The target is a bacterial protein containing a DUF1801 domain, with the sequence: METFLVKLSEEEKDIINTMRKIILETDLKVKERVGDIMSSKNCFLYEEDGVFKYGLAKTKNHFTFHSMVMYANPPVHKFIVENSKSLKIQKGCINFNTSNEFPLELFKEFLTISAKTDFTPVINHYKTKK

The binder is a nanobody, numbered sequentially rather than by an antibody scheme, which starts as: QVQLQESGGGLVQAGGSLRLSCAASGSTLDGYDIGWYRQAPGKLRELVAAIDILGITKYADSVKGRFTISRDNAKNTVYLQMNSLKAEDTAVYYCNAENALDPDEPDYWGQGTQVTVSS

Folding the sequences together gives this model.
């Protein structure tokens, strides 16, 4: 089964594929796989040591970038909130679309900060919880 | 759909203890941020204690050191241990579940359980 890309316009594909490239080039610790994120099917998941770290998903009328780094680290969340003009940002996810794009230079800066943030506490939580 | 049911409220003497429970059905709680809120007559609802997916807790200043929130994902239940209760703790206590990783999912609320602290 292919990813949600097959249902997108060329403009949307270009945006998503550029974000995928940025993630993989910026955070060298993650591996990409295809899977489901909650009710969203055939998404891109990025895992460090087998633990979910980021996700790119398509919902009804928008795309969502998921981040356990942002969820677990208030300074990372504060960075993106303070540097965003119009993105809809929750504790663990950021919503965007073609009319309100995630600026790619901001996205790369956000990924750079995220990759430098110690993800070990989250990994340990999911691998050692009893 | 998540359904939340609070229990453990009641009448207790000042200085006493109660343990509130929030049991969930319809879905597991392990993907949700959970909060206990309270509302006294004539007052706004206020956050009392919260616990996130990773187990990190926070408390209102008025309850720090007296109340402890915990979660037991295996029992699909969150608890609020309330010690050294005071008259000002009298309120209806509500459980809230929020999926901070899903922008399209609404918050869920229980029906509330009454806590009454008497002297």
């Amino acid at each position: 089964m292919e990813t949600f890309l097959v249902k997108l316009s060329e403009e949307e594909k270009d945006i998503i594929n550029t974000m995928r490239k940025i993630i993989l080039e910026t955070d060298l610790k993650v591996k990409e796989r295809v899977g489901d994120i909650m009710s969203s099917k055939n998404c891109f998941l990025y895992e460090e040591d087998g633990v979910f770290k980021y996700g790119l998903a398509k919902t009804k009328n928008h795309f969502t970038f998921h981040s356990m780094v942002m969820y677990a680290n208030p300074p990372v969340h504060k960075f993106i909130v303070e540097n965003s003009k119009s993105l809809k940002i929750q504790k663990g996810c950021i919503n965007f679309n073609t009319s309100n794009e995630f600026p790619l230079e901001l996205f790369k800066e956000f990924l750079t900060i995220s990759a430098k943030t110690d993800f070990t506490p989250v990994i340990n939580h999911y691998k050692t919880k009893k | 759909q998540v359904q939340l049911q609070e229990s453990g409220g009641g009448l207790v003497q000042a200085g006493g203890s109660l343990r509130l429970s929030c049991a969930a059905s319809g879905s597991t709680l392990d993907g949700y941020d959970i909060g206990w809120y309270r509302q006294a007559p004539g007052k706004l609802r206020e956050l009392v204690a919260a616990i996130d997916i990773l187990g990190i807790t926070k408390y209102a200043d008025s309850v720090k050191g007296r109340f402890t929130i915990s979660r037991d994902n295996a029992k699909n239940t969150v608890y609020l241990q309330m010690n050294s209760l005071k008259a000002e703790d009298t309120a209806v206590y509500y459980c809230n579940a929020e999926n901070a990783l899903d922008p399209d999912e609404p918050d869920y609320w229980g029906q509330g359980t009454q806590v009454t602290v008497s002297s």

The target site combines helical residues, including M68, Y71, A72 and H125, with strand residues such as H66, C93 and N95, and loops bearing M38 and Q90 to G92. In the starting binder, D33 of CDR1 and D52 of CDR2 form salt bridges with target K91, I53 and L54 of CDR2 face the helices, and CDR3 residues A100 to P103 run from target Y71 to the strands. All structures and binding outcomes described here come from computational prediction, not from measurement.

The first mutant, L54->T + D102->T, is computed to be strongly unfavorable. Binder L54 lies against target M68, Y71, A72 and H125, and binder D102 against M38. The mutant cannot be placed reliably on the target, so its contacts are unknown, but a short, polar threonine would plausibly cover the helical patch less well than leucine.

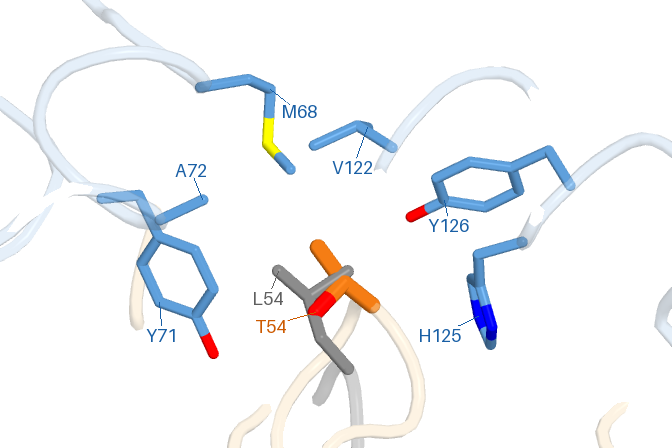
L54->T beside target M68, Y71, A72 and H125, with the old side chain gray, the new one orange and target residues blue. Throughout, dashed lines are the polar contacts of just the one model drawn; some don't hold up in repeat predictions, and the text doesn't count them.

D33->N + A100->P is also computed to be strongly unfavorable, again without a dependable binding geometry. Asparagine removes the charge that pairs binder D33 with target K91, while proline constrains CDR3 where its backbone hydrogen-bonds to target G92. Either could be responsible.

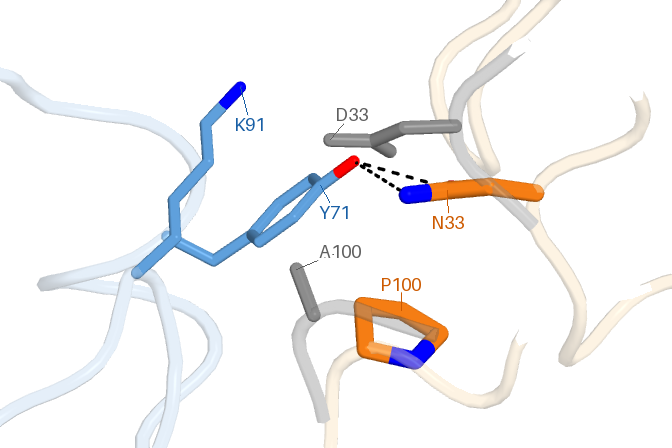
D33->N and A100->P with target Y71 and K91.

For D33->E + L54->F + L101->Y, the computed outcome is strongly unfavorable. Glutamate keeps the charge but lengthens its reach, and aromatic rings replace leucines that both touch target M68 and Y71. Crowding is conceivable, although the predicted arrangement is too uncertain to show it.

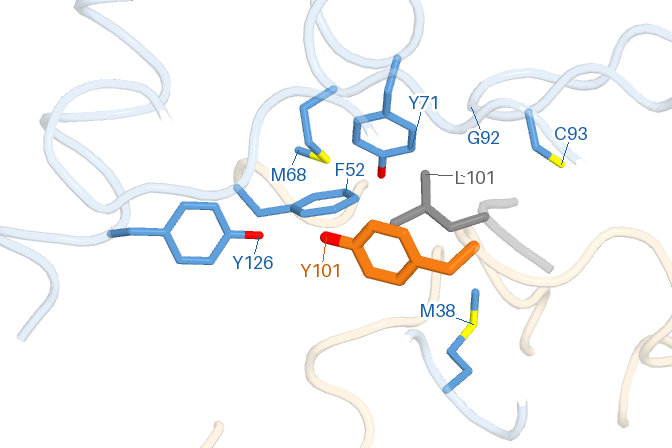
L101->Y, laid onto the earlier design's pose, among target M38, F52, M68 and Y71.

The mutant G55->F + A100->P + P103->A is computed to be favorable and becomes the running best. F55 gives CDR2 a ring against target H125, where glycine made no lasting contact. P100 keeps the Y71 contact and the backbone bond to G92, while A103 leaves T64, C93 and N95 and hydrogen-bonds through its backbone to Q90. Added surface and a stiffer loop may both help. Since P100 is accommodated here, D33->N looks the likelier cause of the second mutant's loss.

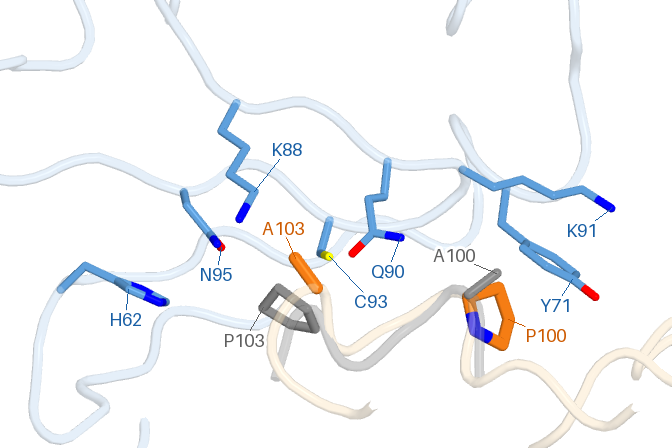
A100->P and P103->A with target Y71, Q90, K91, C93 and N95.

Adding G31->F + D102->S is computed to be favorable, and both replacements enter the running best. F31 brings a previously unengaged CDR1 position against target M38, a suitably nonpolar partner. S102 exchanges the aspartate's M38 contact for a backbone hydrogen bond to Q90. These gains apparently outweigh the separation of binder L101 from target M68.

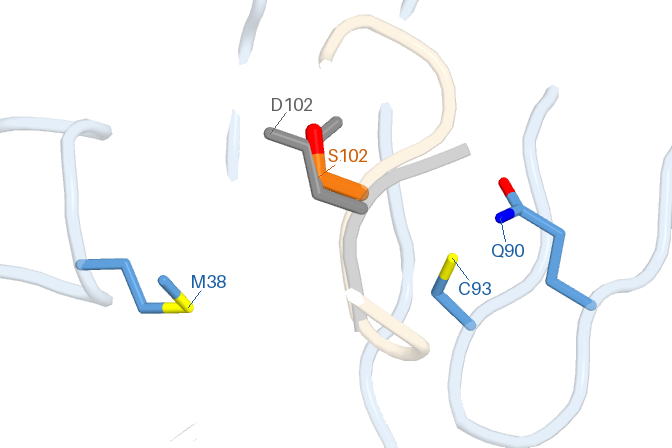
D102->S near target M38, Q90 and C93.

D33->L + F55->L + N99->G is computed to be strongly unfavorable. L33 loses the hydrogen bond to target Y71 and the salt bridge to K91, and binder D52 lets go of both residues too. L55 moves from H125 and K130 to Y126 and K129, while position 99 remains marginal. Binder F31 gains contacts with I37 and F52, but these seem a poor substitute for the polar network.

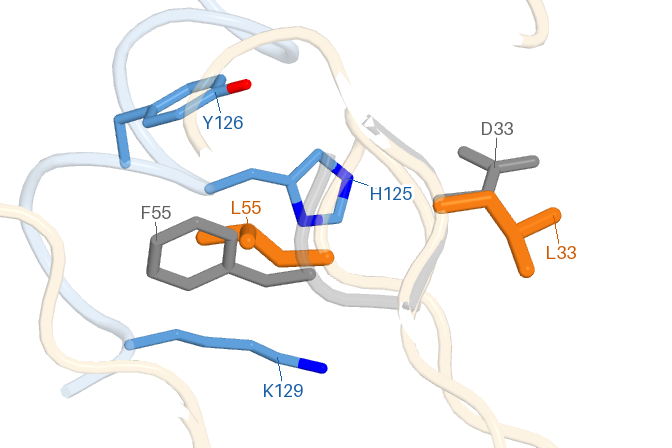
D33->L and F55->L, with the old binder laid onto the new pose, and target H125, Y126 and K129.

With F31->G + L101->W + A103->P, the computed effect is favorable, and this mutant becomes the running best. Binder L101 touched target M38 and G92 and made a backbone bond to H66. The broad indole of W101 spreads over M38, F52, H66, S67, M68, Y71 and G92. P103 settles against Q90 and N95, which alanine only grazed, whereas G31 gives up most contact with M38. Fuller coverage by tryptophan is an attractive explanation, though it is not tested alone.

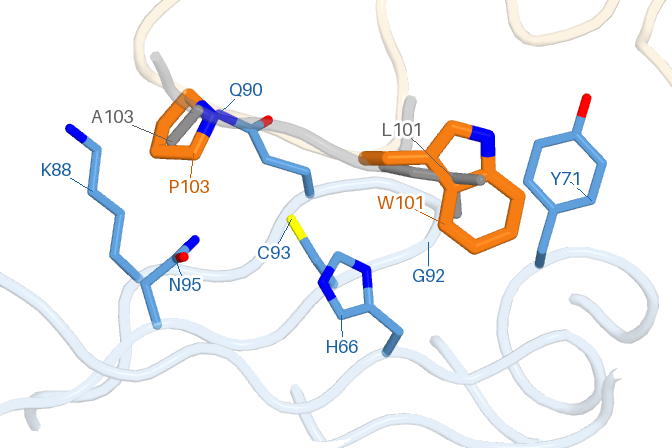
L101->W and A103->P with target H66, Y71, Q90, G92 and N95.

Y32->A + F55->V + N99->P is computed to be strongly unfavorable. Binder A32 loses the tyrosine's contact with target M38, and V55 hardly reaches H125, where phenylalanine met both H125 and K129. P99 makes little contact, but the neighboring backbone bond from P100 to target G92 disappears, suggesting that consecutive prolines distort CDR3.

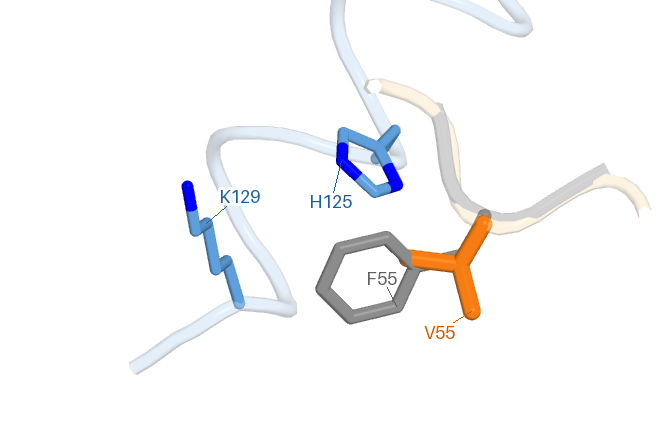
F55->V beside target H125 and K129.

The pair D33->K + F55->L likewise proves strongly unfavorable in the computation, and no trustworthy complex emerges. Leucine removes the ring beside target H125. Probably more seriously, lysine puts a positive charge where the binder formerly attracted target K91.

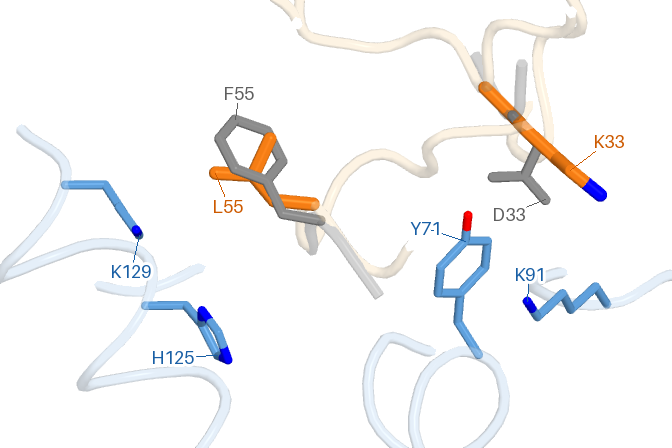
D33->K and F55->L with target Y71, K91, H125 and K129.

F55->D + P100->V + S102->D is computed to be roughly neutral, so the running best stands. D55 still touches target H125 and adds a salt bridge to K129, while D102 hydrogen-bonds to S39. In exchange, V100 keeps Y71 but loses the backbone bond to G92, and binder W101 leaves M38. Gains and losses may cancel, and position 55 evidently need not be aromatic in this combination.

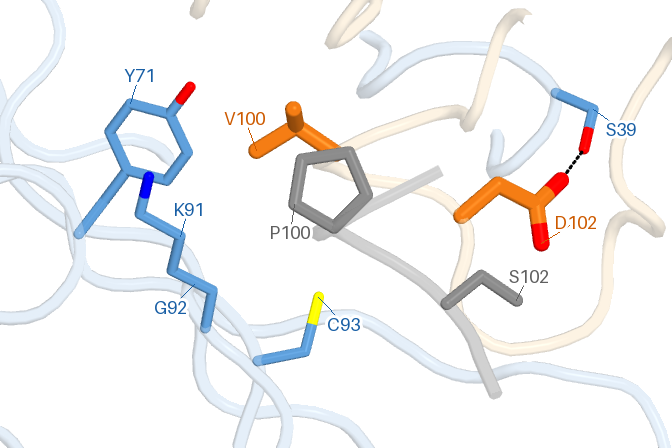
P100->V and S102->D with target S39, Y71, K91 and G92.

A strongly unfavorable outcome is computed for N99->E + P100->L. E99 rests against target M38, which asparagine only brushed, and L100 keeps the G92 bond but trades Y71 for K91. Binder Y32 loses M38 and L54 loses M68. A carboxylate is a poor partner for methionine, and the larger side chains may displace neighboring contacts.

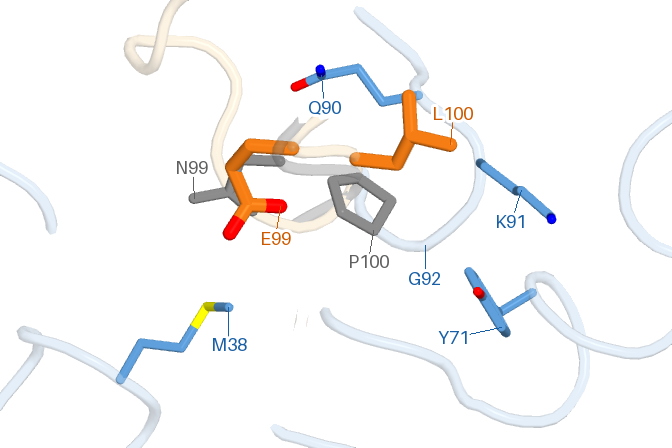
N99->E and P100->L with target M38, Y71, K91 and G92.

F55->L + S102->A is computed to be unfavorable. L55 retains target H125 but not K129, while A102 gains a backbone bond to Q90, which serine only skims in the running best. The reduced reach of leucine may account for the loss. The milder outcome also implicates D33->K in the earlier pairing with F55->L.

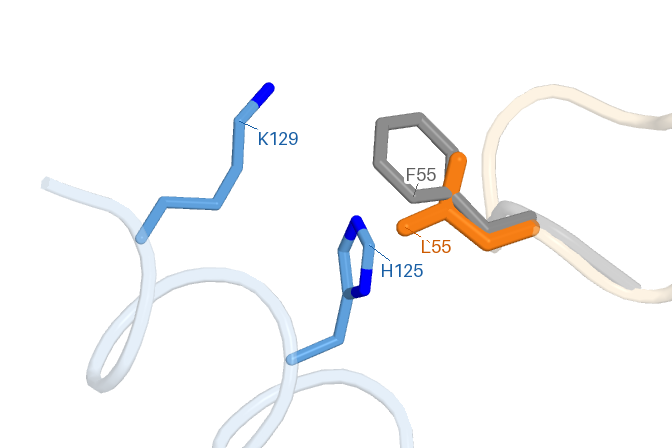
F55->L beside target H125 and K129.

The combination I53->Q + P100->R + S102->H is computed to be strongly unfavorable. Q53 keeps its backbone bond to target Y71 and adds one to H125, but loses M68. R100 retains Y71 and G92 while bringing a positive charge against K91, and H102 hydrogen-bonds to S40. Binder D52 also parts from Y71, and L54 from M68. The new hydrogen bonds apparently cannot offset poorer packing and possible charge repulsion.

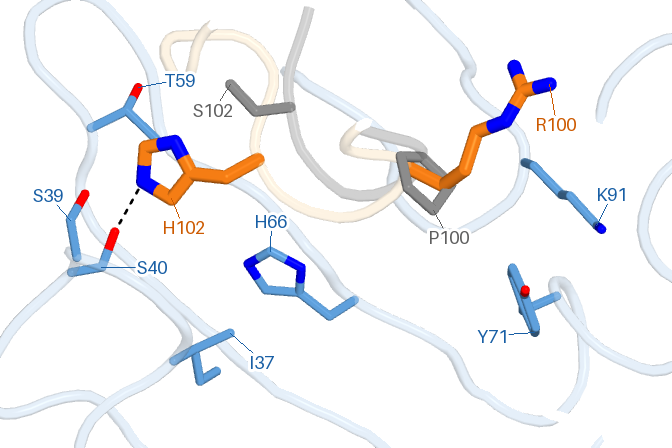
P100->R and S102->H with target S39, S40, Y71 and K91.

For G31->F + S102->T, the computed result is favorable, and both are carried into the running best. T102 makes a backbone hydrogen bond to target Q90, perhaps because its branched side chain steadies the loop. However, F31 has no persistent target contact, and binder Y32 and L54 lose M38 and M68 respectively, so the contacts explain the gain poorly. The accommodation of T102 does point to L54->T as the first mutant's liability.

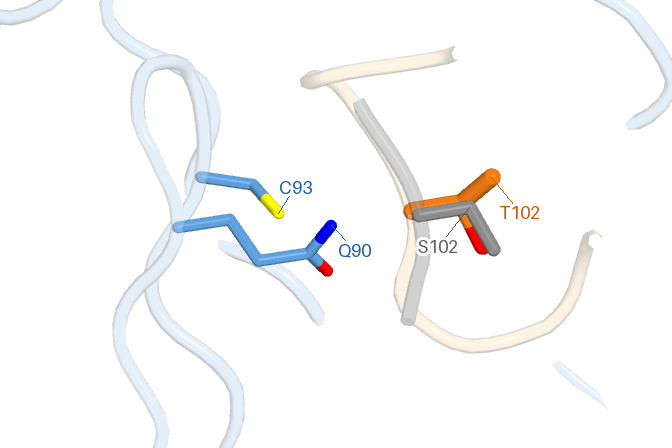
S102->T near target Q90 and C93.

D33->N + D52->S + P103->N is computed to be strongly unfavorable. N33 still hydrogen-bonds to target Y71, but both salt bridges to K91 vanish and S52 disengages. N103 only grazes Q90, where proline lay against H62, Q90 and N95. The binder shifts, bringing F31 onto target I37, M38 and F52 while I53 loses its backbone bonds to Y71 and H125. This suggests that the aspartates help fix its orientation.

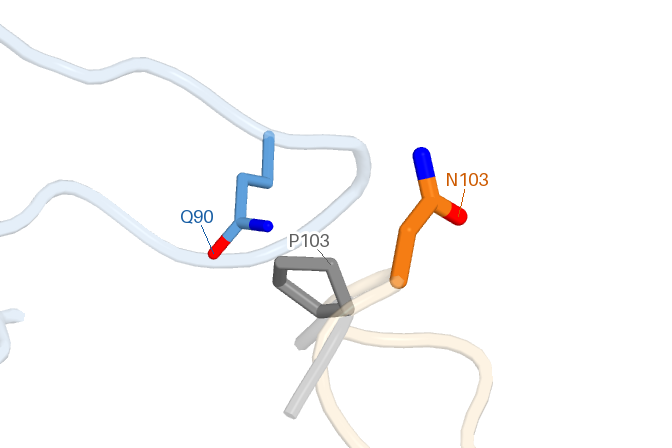
P103->N near target Q90, with the old binder laid onto the new pose.

The computed effect of D52->M + I53->M + D104->E is strongly unfavorable, with no credible placement on the target. M52 cannot form a salt bridge to target K91, M53 puts a flexible chain where isoleucine meets M68 and Y71, and E104 lengthens a side chain that hydrogen-bonds to H62. The lost charge is a plausible cause, but is not isolated.

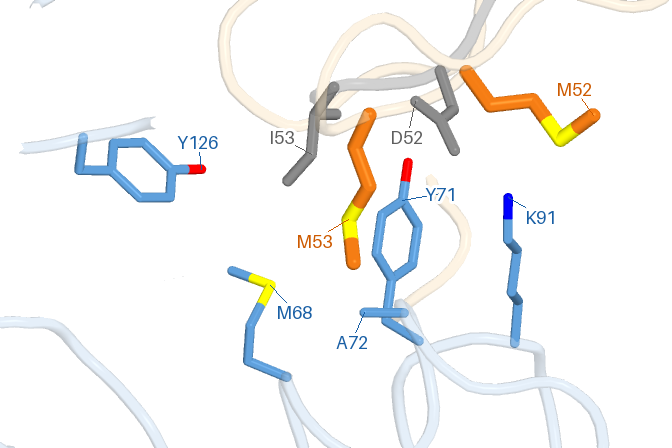
D52->M and I53->M, laid onto the earlier design's pose, with target M68, Y71 and K91.

N99->Q + P100->I + P103->V is computed to be unfavorable. Q99 stays peripheral, and V103 keeps target Q90 and N95 but loses H62. I100 preserves the Y71 and G92 contacts and also touches K91, whose salt bridge with binder D52 disappears. Isoleucine may be intruding on that pairing, and removing both prolines may loosen CDR3.

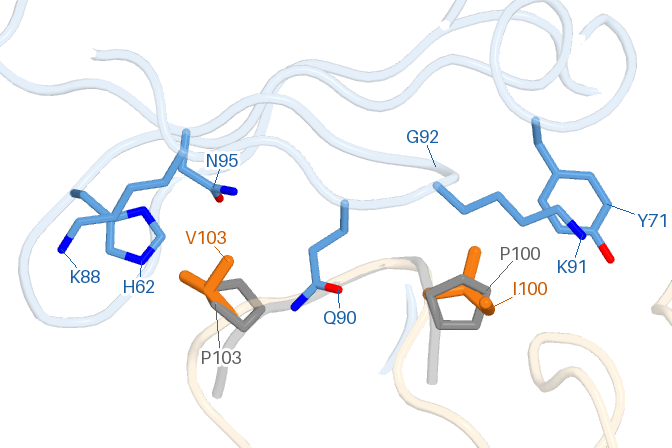
P100->I and P103->V with target H62, Y71, Q90, K91 and N95.

L54->F + F55->G + T102->D is also computed to be unfavorable. F54 covers the same helical patch as leucine and adds target M68, but G55 abandons H125 and D102 loses the backbone bond to Q90. Binder I53 also loses its bond to H125, and W101 withdraws from H66 and S67. The extra bulk at 54 seems insufficient to repay these losses, and may contribute to them.

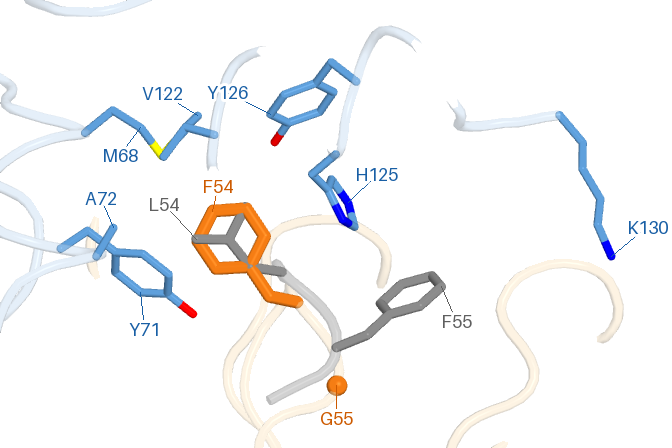
L54->F and F55->G with target M68, Y71, A72, H125 and Y126.

The best design overall carries G31->F + G55->F + A100->P + L101->W + D102->T. It has a confidently predicted interface and is computed to be far more favorable than the start. Its sequence is: QVQLQESGGGLVQAGGSLRLSCAASGSTLDFYDIGWYRQAPGKLRELVAAIDILFITKYADSVKGRFTISRDNAKNTVYLQMNSLKAEDTAVYYCNAENPWTPDEPDYWGQGTQVTVSS

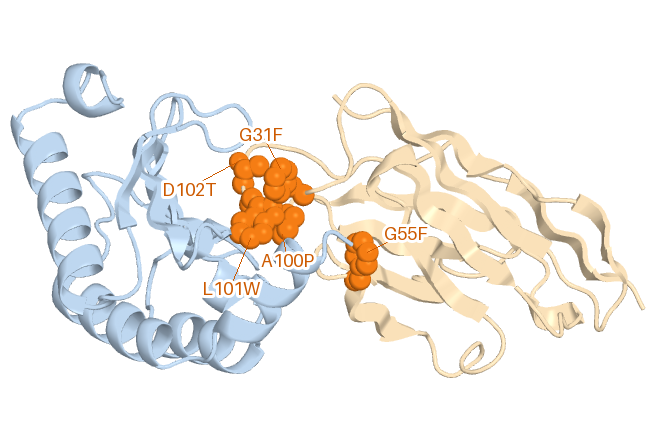
The final complex, with the target pale blue, the binder pale orange and side chains that differ from the start as orange spheres.

The predictions favor a binder that surrounds target Y71 and pairs K91 with aspartates at positions 33 and 52. Every mutant altering either aspartate is computed to be strongly unfavorable, although each carries other replacements. Against the helices, the preferred residues are nonpolar I53 and L54, followed by a side chain at 55 that reaches target H125, with phenylalanine favored and aspartate a possible alternative. In CDR3, the predictions favor compact P100 with its backbone bonded to target G92, broad W101 across M38, H66, M68 and Y71, small T102 with a backbone bond to Q90, and P103 and D104 beside H62. F31 accompanies favorable outcomes without a clear final role. The changes to avoid, on this computed evidence, are lost or reversed charge opposite K91, long side chains at 100, proline at 99 next to P100, and smaller side chains that uncover the helical patch.